# Editing a minibinder against a Bacteroidota metal-dependent transcriptional regulator

The binder covered a mostly helical surface on its target, a metal-dependent transcriptional regulator from Bacteroidota. Phenylalanines, methionines and other nonpolar residues formed a greasy patch there, bordered by charged and polar side chains. The 76-residue binder laid two helices across it.

Target sequence: MVIRKHRLTEMFLVKKMGFGWEEVHEIAEQIEHIHSPKFFERMDEMMGHPTVDPHGSPIPDKMGRIQEVSYFTLSKCKTGQIVNLAALTNSSMEFLEFLNSRDLRLGIELQVISIEPYDQSMVVSFEGHPSETLSEKVCDRLLVRLVG

Starting binder: MSRRERRRRLRRRWKRVLKKILELKKERLRRQRRRRRNGGEGGDEEDEEEDEEIEERLRYYQQELQDLFQAALEEF

The predicted pose of the binder on its target:
């Protein structure tokens, strides 16, 4: 299954080889067609059977099953909510470089401070950033879960 | 040499090989676009040889990348 091989490879490159999450997609594309199932099964075992890739996308198991996860976009959050940044709707290099410039990474907790009615931009607070403004376009691309 | 330094060297090799692959794919696309501008005419014998050389080099570097990846997996 090409999707499983691609996402396992991305996870290995980030977690074991220290690649940035913005640079791994192209490498994984070149590797995902290797015709050795033991190769990808070794990656799966080494990483403890990961269920998501570095961008939060589900990694299918050997049977093609994915763990169902309920996310919603940051743009649908309300003022005062605390959420965990869990996945992205888009993982282009340009978007990931933008996220890097704002110190936004998967796993952080965000609190919604305010929402601008005119353009739907949001001010959020997270570790090291007490007041970070994100456009509606960015907020539509960030998938979150409620923290509590 | 430390494990961390070996991994750094391996990453640099992967990036160099990836750059070669991307350059070759860009050249392939550029040649395809040129053919469309010429009304879809196939190239002459020299053009066909150049296209095959590009594909051969792509296969070479793609295999190189896979071999490097295999080597990295064997380190763990």
């Amino acid at each position: 299954m090409v999707i499983r091989k691609h996402r396992l490879t991305e996870m290995f490159l980030v977690k074991k080889m220290g690649f940035g999450w913005e640079e791994v997609h192209e490498i994984a594309e070149q590797i995902e067609h290797i015709h050795s199932p033991k190769f990808f099964e070794r990656m799966d075992e080494m990483m403890g059977h990961p269920t998501v890739d570095p961008h939060g996308s589900p990694i299918p198991d050997k049977m093609g099953r994915i763990q169902e996860v309920s996310y919603f976009t940051l743009s649908k959050c309300k003022t005062g909510q605390i959420v965990n940044l869990a996945a992205l709707t888009n993982s282009s290099m340009e978007f990931l470089e933008f996220l890097n410039s704002r110190d936004l990474r998967l796993g952080i907790e965000l609190q919604v401070i305010s929402i601008e009615p005119y353009d739907q931009s949001m001010v959020v607070s997270f570790e090291g950033h007490p007041s970070e403004t994100l456009s509606e376009k960015v907020c539509d691309r960030l998938l979150v879960r409620l923290v509590g | 040499m430390s494990r961390r330094e070996r991994r750094r060297r391996l990453r640099r090799r992967w990036k160099r090989v990836l750059k070669k692959i991307l350059e070759l794919k860009k050249e392939r696309l550029r040649r395809q676009r040129r053919r469309r501008r010429n009304g879809g005419e196939g190239g002459d014998e020299e053009d066909e040889e150049e296209d095959e050389e590009i594909e051969e080099r792509l296969r070479y570097y793609q295999q190189e990348l896979q071999d490097l990846f295999q080597a990295a997996l064997e380190e763990f």

Nothing was measured in a laboratory: every structure and outcome here was computed. Each mutant was built on the running best and compared with it. Edited positions always belong to the binder.

## Mutant 1

The first edits were R7K, K26R, Q66M and L73M. R7 had touched target M17, Q66 target I34, and L73 target F12, F39, R42 and M43, while K26 had no steady partner.

This mutant was expected to be a far stronger binder and became the running best, carrying all four edits forward. K7 added a hydrogen bond to the backbone of target K16, M66 spread onto target I31 and F39, and M73 reached target M46. Flexible, nonpolar methionines plausibly suited the greasy patch, though no edit was tested alone.

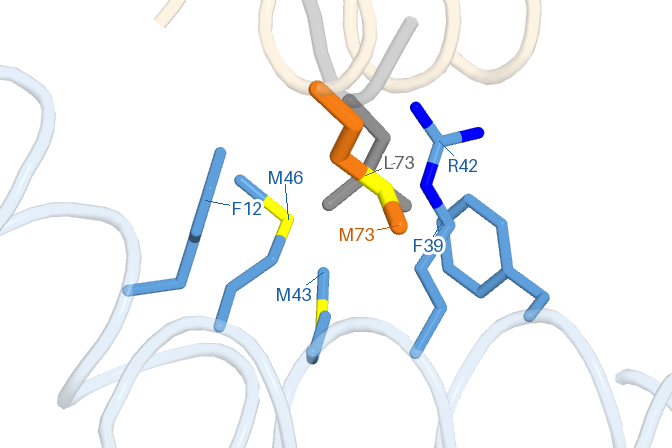
L73M beside target F12, F39, R42, M43 and M46, with the old side chain gray, the new one orange and target residues blue. Only one of the repeated predictions is pictured each time, with dashes for its possible hydrogen bonds; only those that persist from model to model count as bonds in the text.

## Mutant 2

Next came L22D, Q70I, E74N and F76M. L22 had grazed target E26 and Q30, and E74 target R42. Q70 had rested on target F39, and F76 on target M17.

The edits were predicted to destabilize the complex greatly. N74 hydrogen-bonded to target R42 and M76 gained nonpolar neighbors, but the binder's K15 left target F19 and its M66 left target I31. Placing D22 near the acidic target E26 may also have hurt.

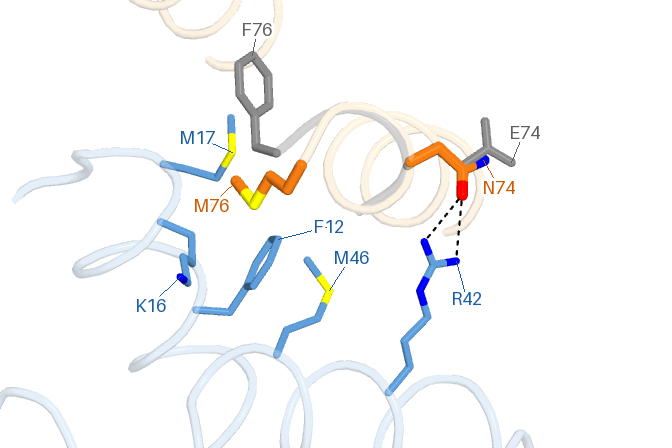
F76M and E74N with target F12, K16, M17, R42 and M46.

## Mutant 3

This mutant combined K15V, L65Q, F69K and A72S. K15 had formed a salt bridge with target E23. L65 had touched target Q30 and I31, A72 target F12 and M17, and F69 the patch's center, including target F12, I31 and F39.

A much weaker binder was expected, with no reliable placement on the target. Losing the salt bridge and pushing a charge into the greasy center were likely costs.

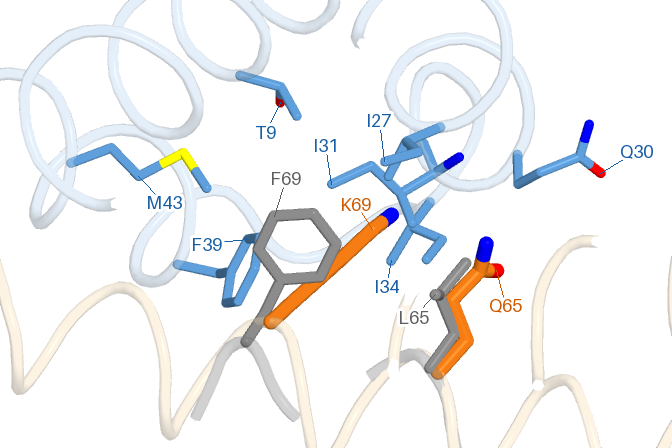
F69K and L65Q, overlaid on the earlier pose, near target Q30, I31 and F39.

## Mutant 4

L18A and F69L were joined by the loop edits G40R and D44T. L18 had lain against target E26, I27 and Q30, and F69 in the central patch. Neither loop residue had a steady partner.

The prediction was a strongly destabilized complex. A18 lost its contacts, while L69 kept target F12, I31, F39 and M43 but gave up T9, L13 and I27. Shrinking both side chains may have left the interface underfilled.

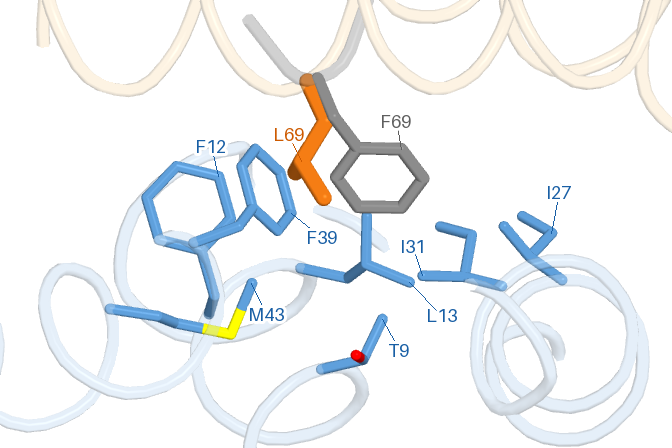
F69L among target T9, F12, L13, I27, I31, F39 and M43.

## Mutant 5

Here L18A accompanied M1L, E27K and M66K. L18 had met target E26, I27 and Q30, and M66 target I31, I34 and F39. The binder's M1 and E27 had made no lasting contact.

The mutant was expected to bind far more weakly, and its position became uncertain. Alanine presumably reached too little of the target, and lysine's charge was a poor match for methionine's nonpolar neighbors.

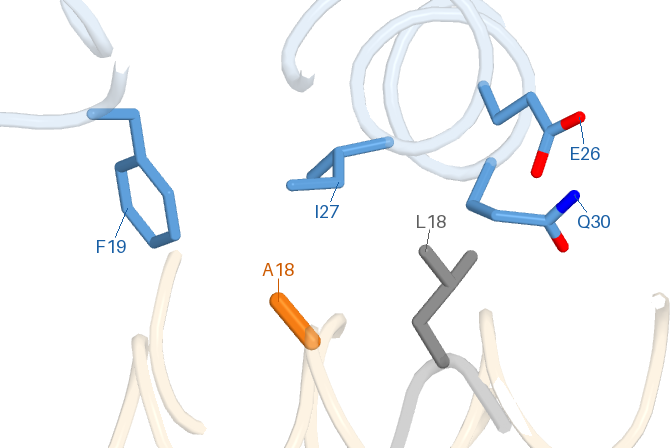
L18A facing target F19, E26, I27 and Q30.

## Mutant 6

The edits were R11K, K25S, F69L and E74V. R11 had hydrogen-bonded to the backbone of target M17, and K25 to target Q30. F69 had filled the central patch, and E74 had brushed target R42.

Together they were predicted to destabilize the complex severely, leaving no trustworthy pose. Lysine lacks arginine's broad hydrogen-bonding tip and serine is short, so both polar anchors may have slipped.

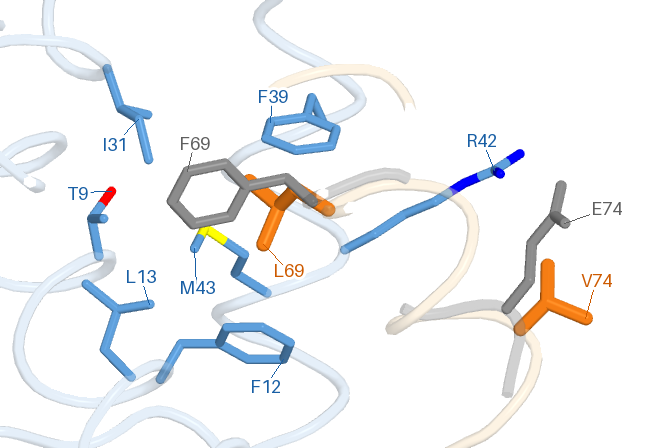
F69L and E74V with target F12, I31, F39 and R42.

## Mutant 7

L65F, F69E, Q70F and M73G all fell on the second helix. L65 had contacted target Q30 and I31, Q70 target F39, and both F69 and M73 target F12, F39 and M43.

This was expected to be a far weaker binder, and it found no dependable pose. Burying glutamate is costly, and glycine probably both emptied a nonpolar site and loosened the helix.

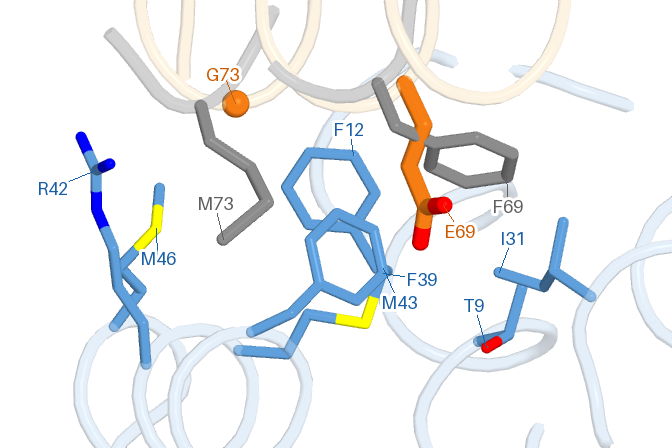
F69E and M73G, overlaid on the earlier pose, near target F12, F39, M43 and M46.

## Mutant 8

This set comprised K7D, L10Y, E74Q and F76V. K7, L10 and F76 had all touched target M17, with K7 also bonding to the backbone of target K16. E74 had skimmed target R42.

A large destabilization was predicted. Y10 stayed on target M17 and V76 shifted to target K16 and M46, but D7 lost contact. Aspartate cannot donate lysine's hydrogen bond, which may explain part of the drop.

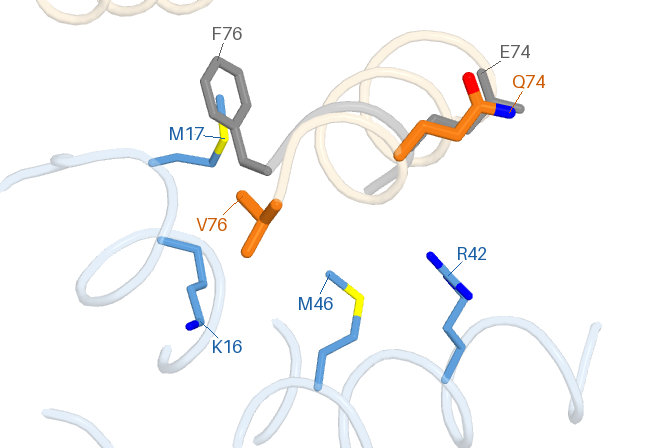
F76V and E74Q beside target K16, M17, R42 and M46.

## Mutant 9

R11Y, L65I, M66V and M73Y followed. R11 had held the target's M17 backbone, L65 and M66 had shared target I31, and M73 had nestled among target F12, F39, M43 and M46.

The result was expected to be a much weaker binder, with no credible placement. Tyrosine may have been too rigid to replace either long side chain, and isoleucine and valine favor helices less than the residues they replaced.

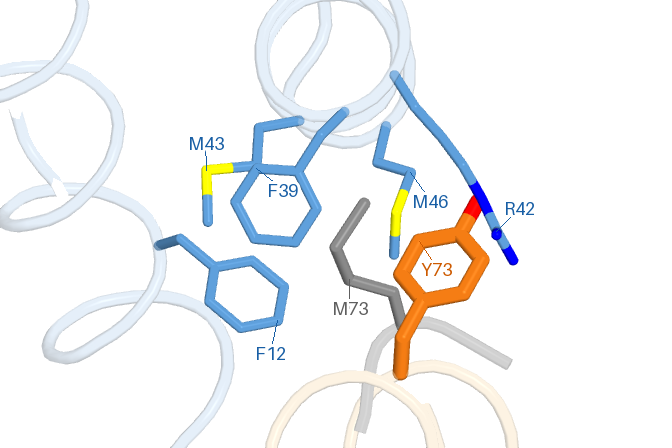
M73Y, overlaid on the earlier pose, among target F12, F39, R42, M43 and M46.

## Mutant 10

This mutant carried W14I, K15R, I21A and F69L. W14 had touched target L13, M17 and F19, K15 target F19 and E23, I21 target Q30, and F69 the central patch.

The combination was predicted to stabilize the complex and became the running best, with all four edits kept. I14 sat on target F19 and I27, R15 preserved the salt bridge, and L69 touched only target I31 and F39. A21 grazed target Q30, to which the binder's Q62 now hydrogen-bonded.

Smaller side chains may have let the helices settle better together. F69L had also appeared in two losing mutants, so the accompanying edits evidently mattered.

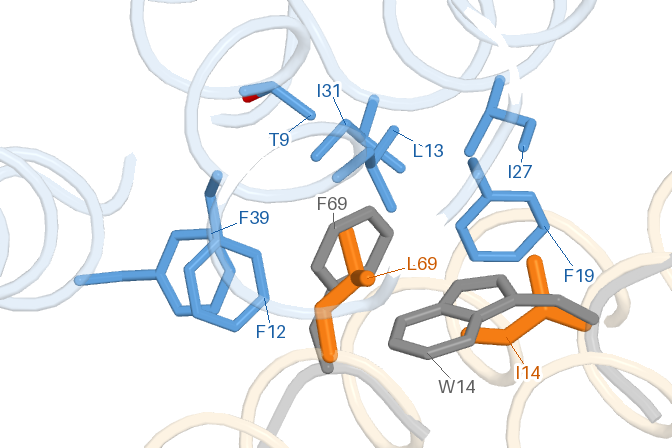
F69L and W14I with target L13, F19, I27, I31 and F39.

## Mutant 11

The next edits were K7A, A21S, Q62L and E74D. K7 had bonded to the target's K16 backbone, and Q62 to target Q30 and H33. A21 had brushed target Q30, and E74 had no steady partner.

A weaker binder was expected. D74 gained a salt bridge with target R42 and L62 met target I34, but these apparently did not repay the hydrogen bonds lost at positions 7 and 62.

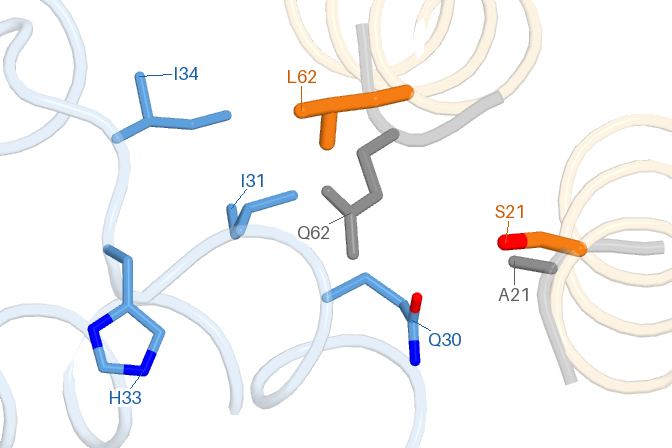
Q62L and A21S near target Q30, I31, H33 and I34.

## Mutant 12

R15E came with L69F, E74I and F76L. R15 had paired with target E23, and L69 had touched target I31 and F39. F76 had grazed target M17 and M46, while E74 lacked a partner.

These edits were predicted to destabilize the complex. F69 regained broad contact, but the binder's K7 and Q62 each lost a hydrogen bond. E15 now faced the like-charged target E23, probably turning attraction into repulsion.

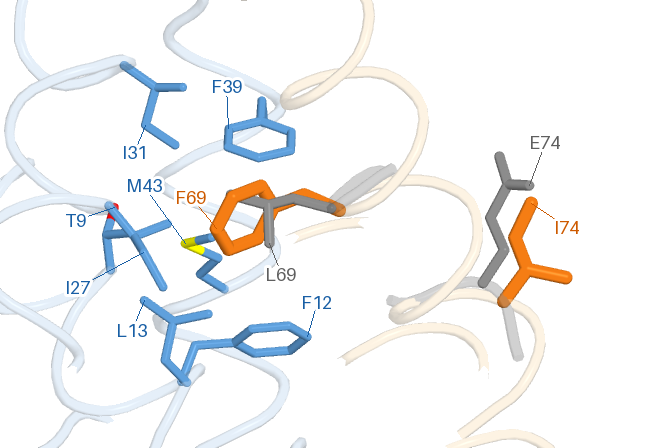
L69F and E74I with target F12, L13, I31, F39 and M43.

## Mutant 13

This mutant introduced R11V, R15Y, K25L and M73Y. R11, R15 and K25 had made polar links to the target's M17 backbone, E23 and Q30, respectively. M73 had lain against target F12, F39, M43 and M46.

It was expected to bind far more weakly and could not be placed with confidence. Removing three polar anchors at once was a plausible cause.

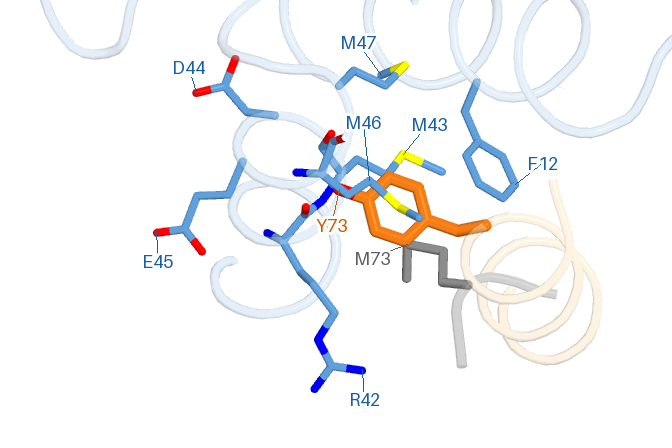
M73Y, overlaid on the earlier pose, beside target F12, R42, M43 and M46.

## Mutant 14

The edits were R11E, R15M, L58Y and L69N. The arginines had flanked target F19 while bonding to target M17 and E23. L58 had skimmed target Q30, and L69 had covered target I31 and F39.

Severe destabilization was predicted, with no reliable pose. Both arginine links were presumably lost, and polar asparagine was ill-suited to the greasy center.

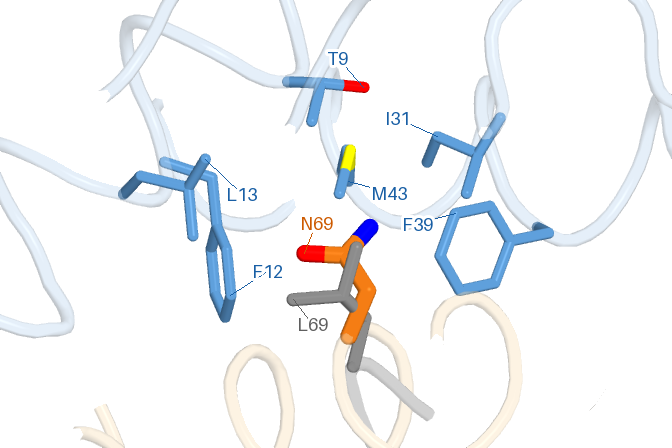
L69N, overlaid on the earlier pose, among target F12, I31, F39 and M43.

## Mutant 15

L10A, L22I, L69F and A72V were all nonpolar exchanges. L10 had touched target M17, L22 had grazed target E26 and Q30, L69 had met target I31 and F39, and A72 target F12 and M17.

The mutant was expected to be a weaker binder. F69 again spread widely and V72 kept alanine's partners, but A10 only brushed target M17, and the binder's K7 and R11 stopped packing against it. That loosening may have outweighed the larger ring's contacts.

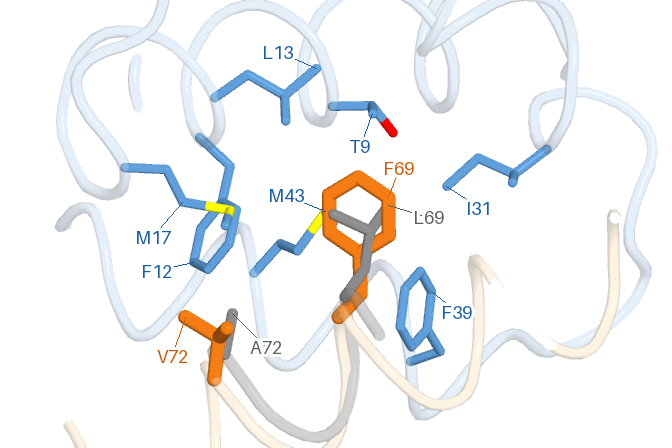
L69F and A72V with target F12, L13, M17, I31 and F39.

## Mutant 16

K7Y, R11E, K25I and A72V were tried together. K7 and R11 had bonded to the target's backbone at K16 and M17, K25 had bonded to target Q30, and A72 had touched target F12 and M17.

The complex was predicted to be far less stable, and its arrangement was uncertain. Glutamate and isoleucine side chains cannot donate hydrogen bonds, so at least two anchors probably disappeared.

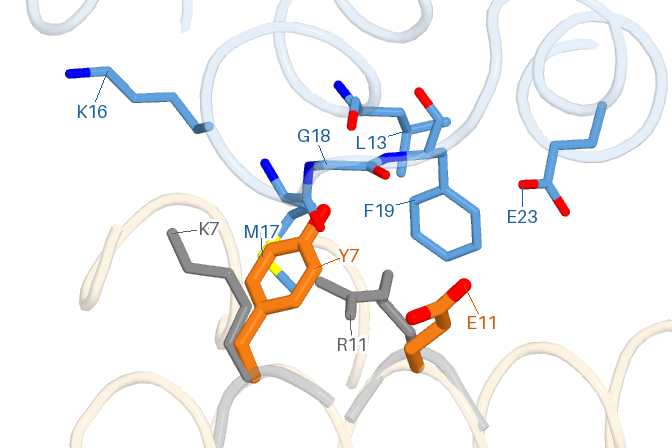
R11E and K7Y, overlaid on the earlier pose, near target K16, M17, G18 and F19.

## Mutant 17

This mutant combined R15K, L18P, K25L and L69H. R15 had paired with target E23, L18 had touched target E26, I27 and Q30, K25 had bonded to target Q30, and L69 had met target I31 and F39.

A far weaker binder was expected, without a convincing pose. Lysine had made the salt bridge before, so the helix-breaking proline, the lost K25 bond and the polar histidine were likelier causes.

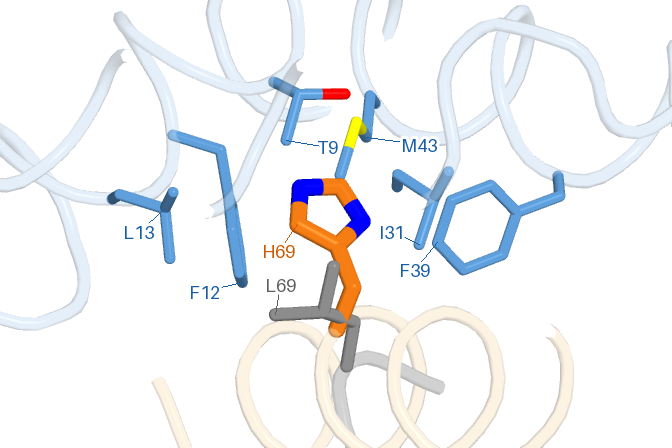
L69H, overlaid on the earlier pose, among target F12, I31, F39 and M43.

## What this target wants

The best design was mutant 10, which carried R7K, W14I, K15R, I21A, K26R, Q66M, L69L's parent exchange F69L and L73M. Its modelled interface was confident, and it was expected to be a far stronger binder than the starting design.

Final binder: MSRRERKRRLRRRIRRVLKKALELKRERLRRQRRRRRNGGEGGDEEDEEEDEEIEERLRYYQQELMDLLQAAMEEF

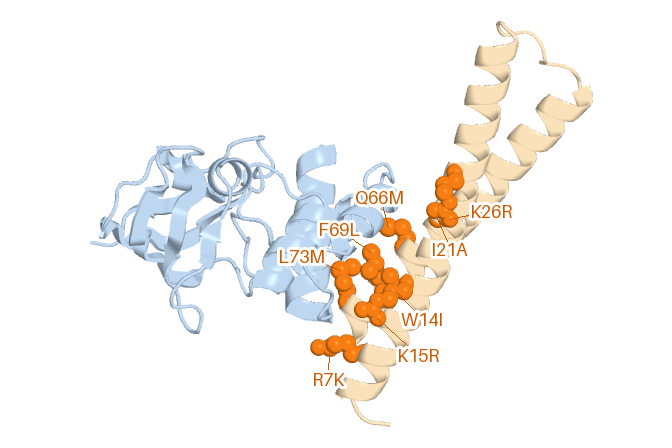
The final complex, with the target pale blue, the binder pale orange and side chains that differ from the start as orange spheres.

Because edits always came in groups, preferences at single positions remain inferences. The predictions favored a nonpolar core on the binder: M66 and L69 over target I31 and F39, M73 against target F12, F39, M43 and M46, and L10 and A72 on target M17, with I14 and L18 covering target I27. Leucine sufficed at position 69 in the best design, although phenylalanine touched more of the target.

Around that core, they favored long polar side chains: K7 and R11 donating hydrogen bonds to the target's backbone at K16 and M17, a positive residue at position 15 facing target E23, and K25 and Q62 bonding to target Q30.

The predictions disfavored mutants that removed those anchors, put an acid opposite target E23, placed charged or polar groups at positions 66 or 69, put alanine or proline at 18, or replaced M73 with glycine or tyrosine. Extra contacts in one place often failed to offset losses elsewhere.